# Minibinder design against a Companilactobacillus MazF family toxin

The target was the MazF family toxin component of a Companilactobacillus toxin-antitoxin system.

Target sequence: MNRKTTKSDDILVLYVSFVDSNGGKKRPVLVVETTDDAFTFFSLTTQYDKKSDKIKKQYYKIKKWKKAGLLKQTYVDIGKIREISFKSKIDFYKIGELTIDDITGLSEFIEKFYQ

Starting binder sequence: EEEEVSEAEIDRIIRAVRRLLRAARRGSYSATRIIRSLRRVLRVLRRGNPDDDDAIVTIDFSGAGGNPEEILRRLLRILRRLRRRVRRRRRRRQ

All structures and binding changes described here were computed predictions, not measurements.

1. Asp54Gln+Phe61Trp. Predicted affinity: a large decline from the parent sequence, which was kept. The binder's loop residue Asp54 had hydrogen-bonded to target Ser88 and the backbone of target Lys89, whereas the longer, neutral Gln made no steady contact. In another binder loop, Trp61 kept the contacts of Phe with target Ile78 and Gly79 and also reached target Lys80 and Ile81. The lost Asp bonds may have outweighed this extra packing, though the edits were not tested apart.

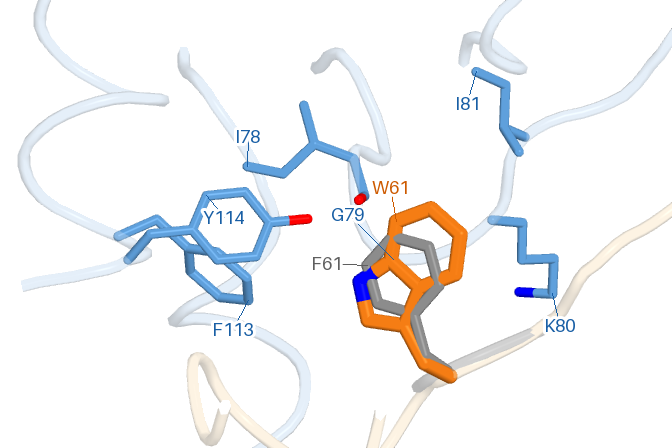
Phe61Trp, with the old side chain in gray, the new one in orange, and target Ile78, Gly79, Lys80, Ile81, Phe113 and Tyr114 in blue. Each close-up shows one of several predicted models, with close polar atoms joined by dashes; the text goes by what most predictions agree on, which may be fewer bonds.

2. Tyr29Asp+Asp53Glu. When this mutant was modeled, the complex was destabilized, and neither edit was kept. The binder's Tyr29, in a loop, had packed against target Tyr114 and hydrogen-bonded to its backbone, but the short, charged Asp only grazed it. At binder loop position 53, Glu lost the contact Asp had made with target Lys87. Either loss could have contributed.

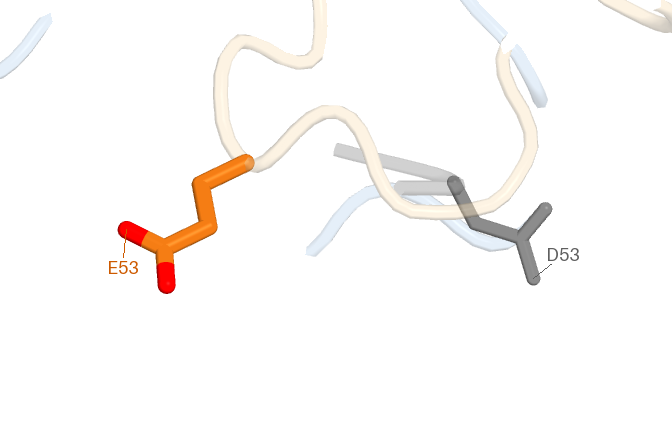
Asp53Glu, with the old binder laid onto the new pose and no target residue near enough to draw.

3. Asp53Pro+Gly63Asp. This mutant was predicted to bind more tightly than the parent sequence, and it became the new parent. Binder Pro53 gave up target Lys87 and only brushed target Ser85 and Ser88. The backbone of binder Asp63 still hydrogen-bonded to target Lys54 but no longer to target Gln58. These contacts did not explain the gain. Both edits may have stiffened their loops, and a negative charge may have suited the nearby target lysine.

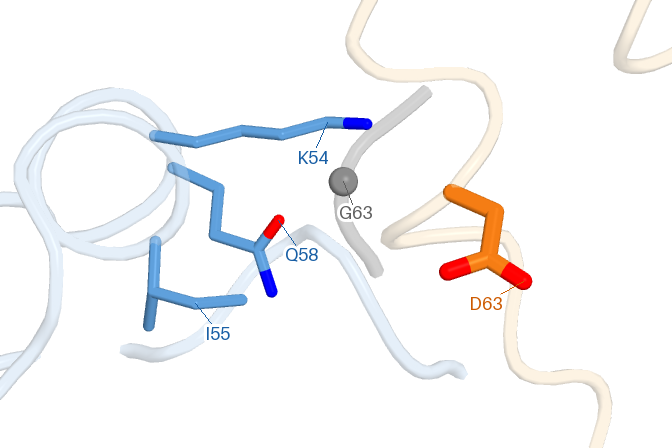
Gly63Asp beside target Lys54, Ile55 and Gln58.

4. Thr32Ala+Asp63Glu. Predicted affinity: no real departure from the parent sequence, which stayed in place. Thr32, in the binder's second helix, had only skimmed target Glu111, so Ala had little to lose. Binder Glu63 kept both the negative charge and the backbone hydrogen bond to target Lys54, which probably made the extra side-chain length unimportant.

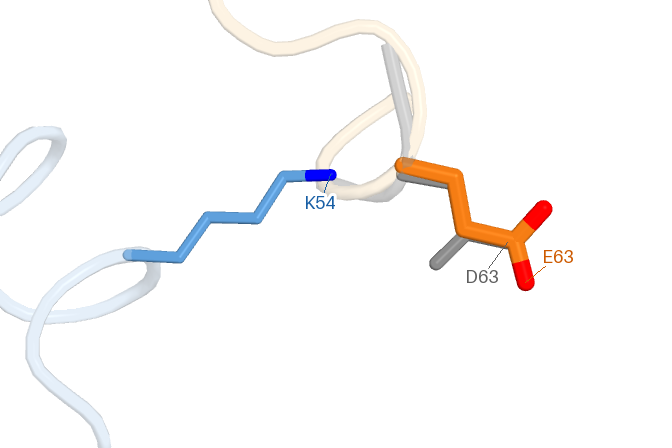
Asp63Glu beside target Lys54.

5. Glu2Gln+Ile59Leu. In the model, the complex was essentially unaffected, and the edits were set aside. Gln removed a negative charge that binder Glu2 had held near target Asp37, with no evident benefit. In the binder's strand, Leu59 kept the backbone pairing with target Ile81 and added packing against it. Such pairing uses main-chain atoms, which may explain why a similar side chain was tolerated.

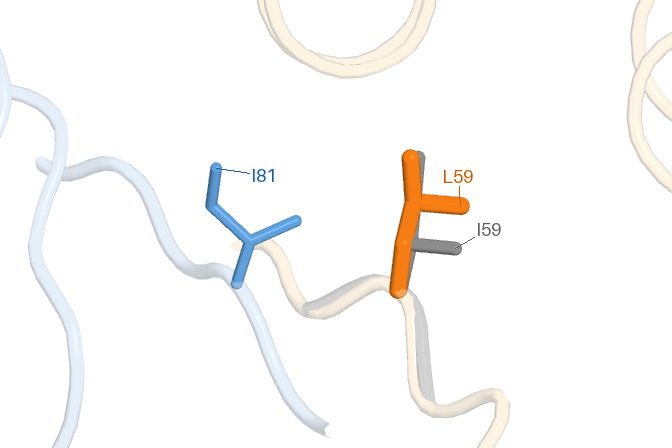
Ile59Leu beside target Ile81.

6. Leu42Asp+Phe61Met. This mutant was expected to bind far less tightly than the parent sequence and was dropped. Leu42, in the binder's second helix, had packed against target Ile81, Arg82 and Glu83, and binder Phe61 against target Ile78, Gly79 and Tyr114. The mutant could not be placed reliably, so its contacts were unknown. A carboxylate between a hydrophobic side chain and target Glu83 was a plausible cause, although losing the Phe ring may also have mattered.

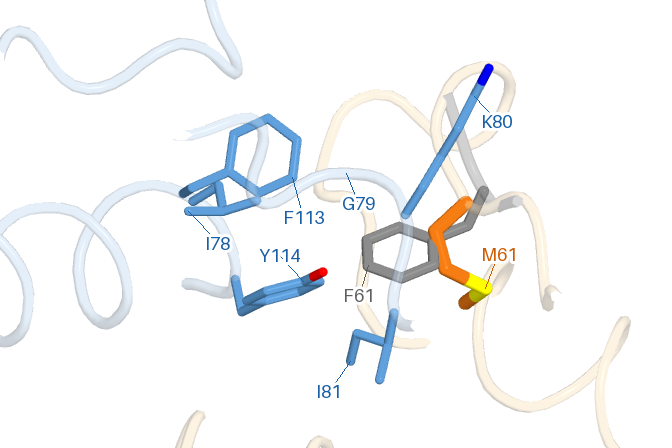
Phe61Met with target Ile78, Gly79, Lys80, Ile81, Phe113 and Tyr114.

7. Ala16Glu+Ile35Gln. Predicted affinity: an improvement over the parent sequence, and both edits were carried forward. Position 16, in the binder's first helix, had no steady target contact before or after. In its second helix, Gln35 packed against target Ile110 and Tyr114 as Ile had, and added a hydrogen bond to that tyrosine. Gln can both pack and bond, which may suit a partly polar ring. Binder Arg43 also gained a salt bridge to target Glu33. An indirect contribution from binder Glu16 could not be excluded.

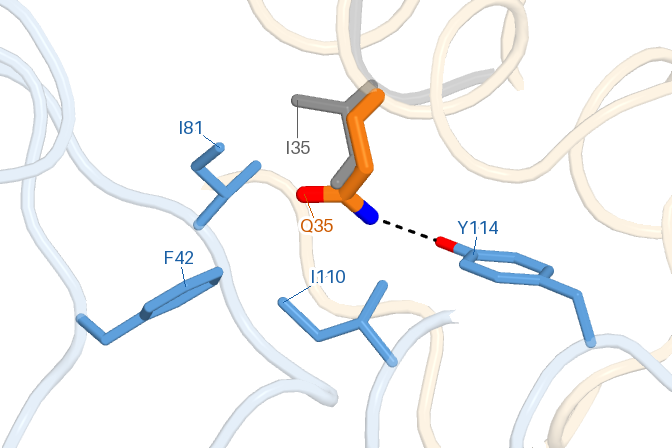
Ile35Gln with target Phe42, Ile81, Ile110 and Tyr114.

8. Arg39Ser+Arg46Lys. Modeling these edits strongly destabilized the complex, and the parent sequence was retained. Both arginines projected from the binder's second helix, Arg39 forming a salt bridge with target Glu33 and Arg46 with target Glu83. Neither replacement kept its bridge, and each made only glancing contact. Lys preserved the charge, but perhaps lacked the reach and broad hydrogen-bonding head of Arg.

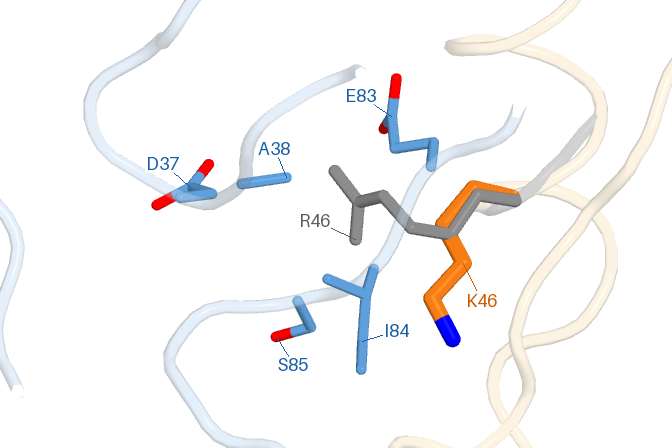
Arg46Lys with target Asp37, Ala38, Glu83, Ile84 and Ser85.

9. Arg39Ile+Ala55Val. This mutant was predicted to bind about as tightly as the parent sequence and was not adopted. Binder Ile39 traded the salt bridge to target Glu33 for packing on target Ile81, while binder Arg43 gained a bridge to target Glu83. Binder loop residue 55 stayed at the fringe of target Glu83 and Ile84. The Arg39 bridge thus seemed replaceable, which pointed toward Arg46Lys in the previous mutant, although Ser also lacked the packing of Ile.

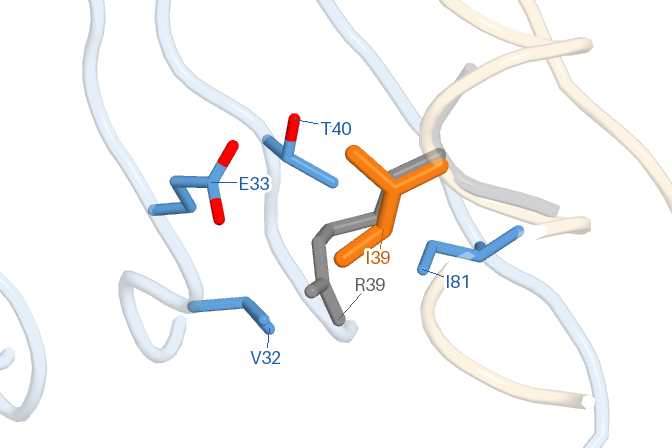
Arg39Ile with target Val32, Glu33, Thr40 and Ile81.

10. Leu42Ile+Ile56Trp. Predicted affinity: about level with the parent sequence, which was kept. Binder Ile42 covered the same target residues as Leu. In the binder loop before the strand, Ile56 had rested on target Phe41, Arg82, Ile84 and Ile90. Trp lost target Arg82 but extended to target Leu14, Val16 and Arg27. This mostly hydrophobic patch apparently had room for a large ring, though filling it brought no net gain.

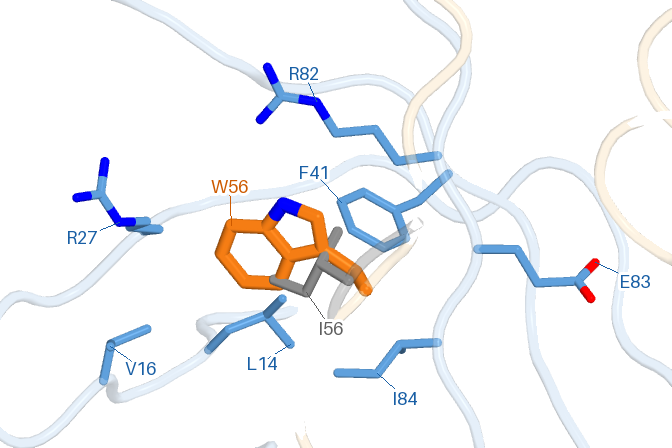
Ile56Trp with target Leu14, Val16, Arg27, Phe41, Arg82, Glu83 and Ile84.

11. Glu2Phe+Gly66Lys. When these edits were modeled, the complex became less stable, and both were discarded. Binder Phe2 lost the contact with target Asp37. Binder Lys66 packed on target Phe113, which Gly had scarcely reached, while binder Ser62 lost its backbone bond to target Gly79. The long Lys may have disturbed this loop, but that bond had also vanished in harmless mutants, so the cause remained unclear.

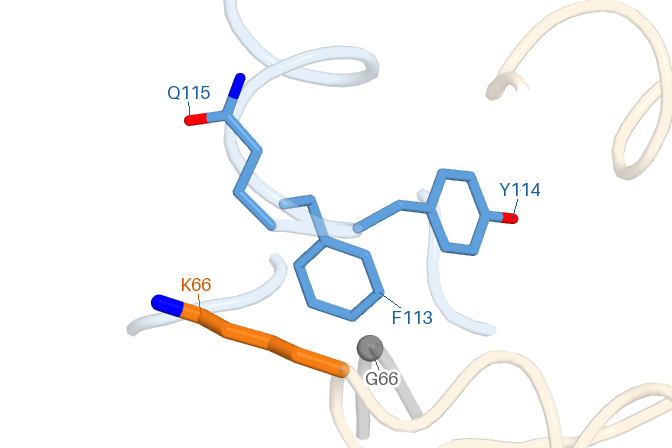
Gly66Lys beside target Phe113, Tyr114 and Gln115.

12. Val57Phe+Gly66Ser. This mutant was expected to bind about as well as the parent sequence and did not replace it. In the binder's strand, Phe57 kept the backbone pairing with target Glu83 and added nothing. Binder Ser66 hydrogen-bonded to the backbone of target Phe113 and packed against target Phe113 and Tyr114. Losses elsewhere, including the packing of binder Gln35 on target Tyr114, may have offset these gains.

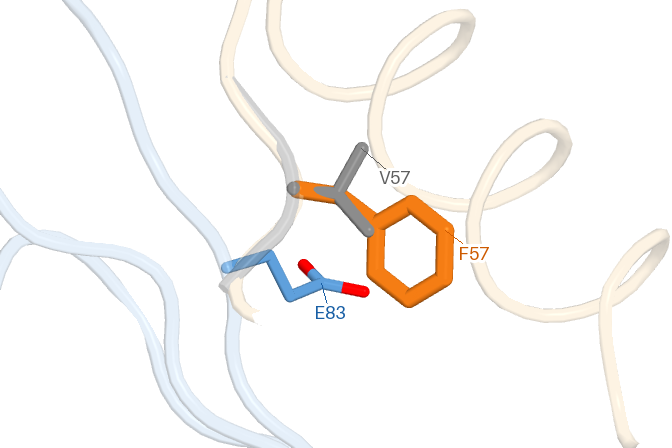
Val57Phe beside target Glu83.

13. Glu1Arg+Ala55Val. Predicted affinity: essentially unchanged, so the parent sequence stood. The binder's terminal Glu1 had only brushed target Lys87, and Arg made no steady contact. Binder Val55 again lay at the edge of target Glu83 and Ile84. Both positions seemed too peripheral for these edits to matter.

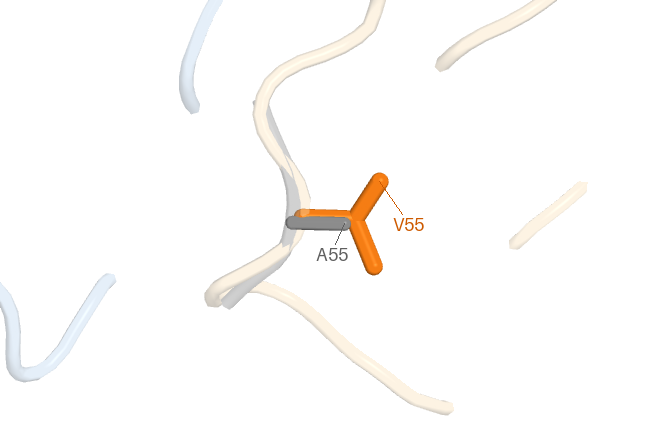
Ala55Val, with no target residue near enough to draw.

14. Val57Arg+Ser62Asn. In the model, this pair greatly destabilized the complex and was not kept. Binder Arg57 preserved the backbone pairing with target Glu83. In the binder loop after the strand, Asn62 still hydrogen-bonded to target Gln58 and newly contacted target Lys54 and Ile55, but lost the backbone bond Ser had made to target Gly79. That loss had been tolerated before, so the contacts did not account for so large a drop.

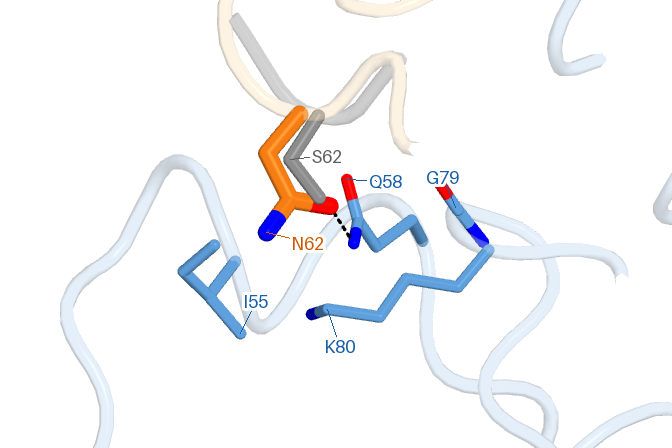
Ser62Asn with target Ile55, Gln58, Gly79 and Lys80.

15. Ala31Asn+Leu42Phe. This mutant was predicted to bind much more weakly than the parent sequence, which was retained. Ala31, in the binder's second helix, had nestled against target Ile110, Glu111 and Tyr114, but Asn only grazed the tyrosine. Binder Phe42 kept the partners of Leu and added target Thr40. Meanwhile, binder Ile34 lost target Tyr114 and binder Gln35 lost target Ile110, suggesting that one or both larger side chains pushed the helix away.

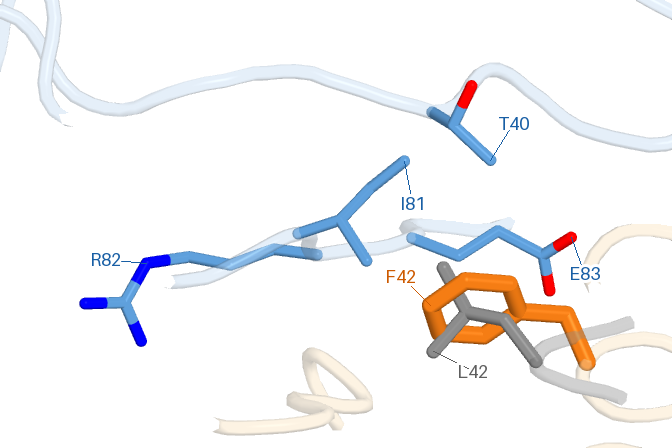
Leu42Phe with target Thr40, Ile81, Arg82 and Glu83.

16. Gln35Met+Arg46Gly. Predicted affinity: a steep fall from the parent sequence, and the edits were dropped. Binder Met35 packed on target Phe42 and Tyr114 but lost target Ile110 and the hydrogen bond to the tyrosine. Binder Gly46 gave up the packing on target Ala38 and the salt bridge to target Glu83, and may have loosened the helix. This again implicated binder Arg46, though without isolating it.

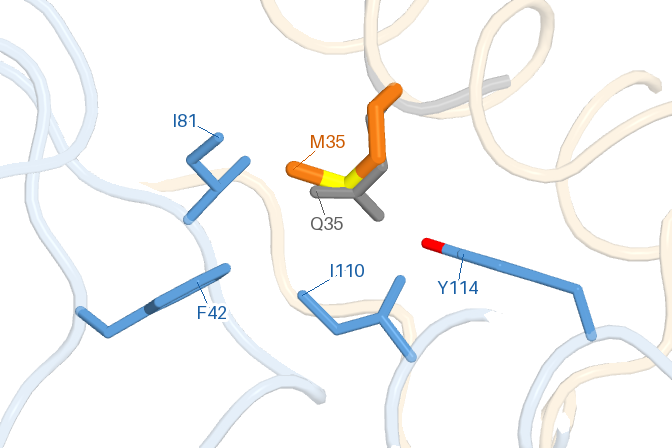
Gln35Met with target Phe42, Ile81, Ile110 and Tyr114.

17. Leu42Trp+Asp54Trp. When this mutant was modeled, the complex was severely destabilized, and the parent sequence was kept. No trustworthy binding arrangement emerged, so the new contacts could not be read. Trp may have been too bulky for the space binder Leu42 occupied against target residues 81 to 83, and a poor substitute for the small, acidic binder Asp54 beside target Ser88 and Lys89.

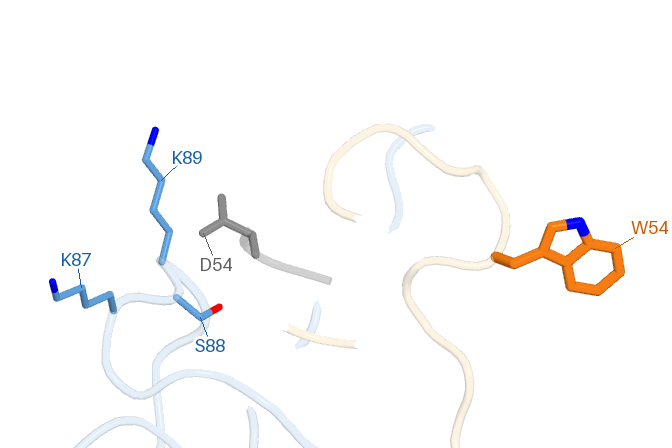
Asp54Trp laid onto the earlier design's pose, with target Lys87, Ser88 and Lys89.

The best design was mutant 7, which carried Ala16Glu+Ile35Gln+Asp53Pro+Gly63Asp. Its interface was modeled with confidence, and it was predicted to bind better than the starting binder.

Final binder sequence: EEEEVSEAEIDRIIREVRRLLRAARRGSYSATRIQRSLRRVLRVLRRGNPDDPDAIVTIDFSDAGGNPEEILRRLLRILRRLRRRVRRRRRRRQ

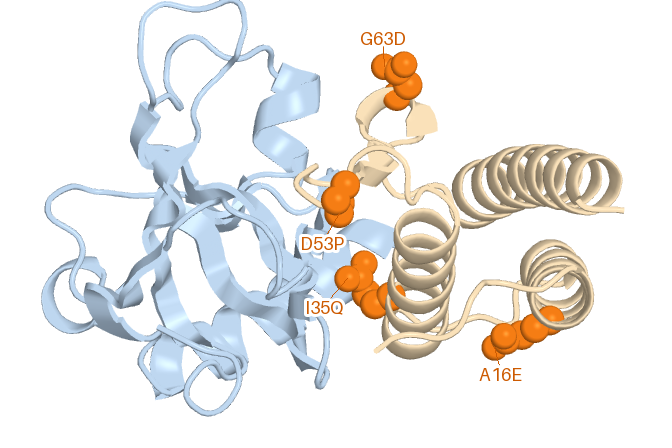
The whole final complex, with the target in pale blue, the binder in pale orange and the side chains that differ from the start as orange spheres.

Because edits came in pairs, preferences at single positions remained inferences. The predictions favored a binder whose residues 57, 59 and 61 paired through the backbone with target Glu83, Ile81 and Gly79. Flanking this strand, they favored a hydrophobic side chain at binder position 56 against target Phe41, Ile84 and Ile90, Asp54 beside target Ser88 and Lys89, and the original Phe61 and Ser62. The binder loops also did well with Pro53 and an acidic residue at 63, near target Lys54.

On the binder's second helix, the predictions favored a small Ala31 and a hydrogen-bonding Gln35 against target Ile110 and Tyr114, supported by Tyr29 in the preceding loop. They also favored Leu or Ile at binder position 42 against target residues 81 to 83, and Arg46 bridging to target Glu83, while position 39 accepted Arg or Ile. The changes to avoid, judging by the mutants with the largest predicted losses, were charge or aromatic bulk at binder position 42, a larger polar residue at 31, and replacement of binder Arg46 or Asp54.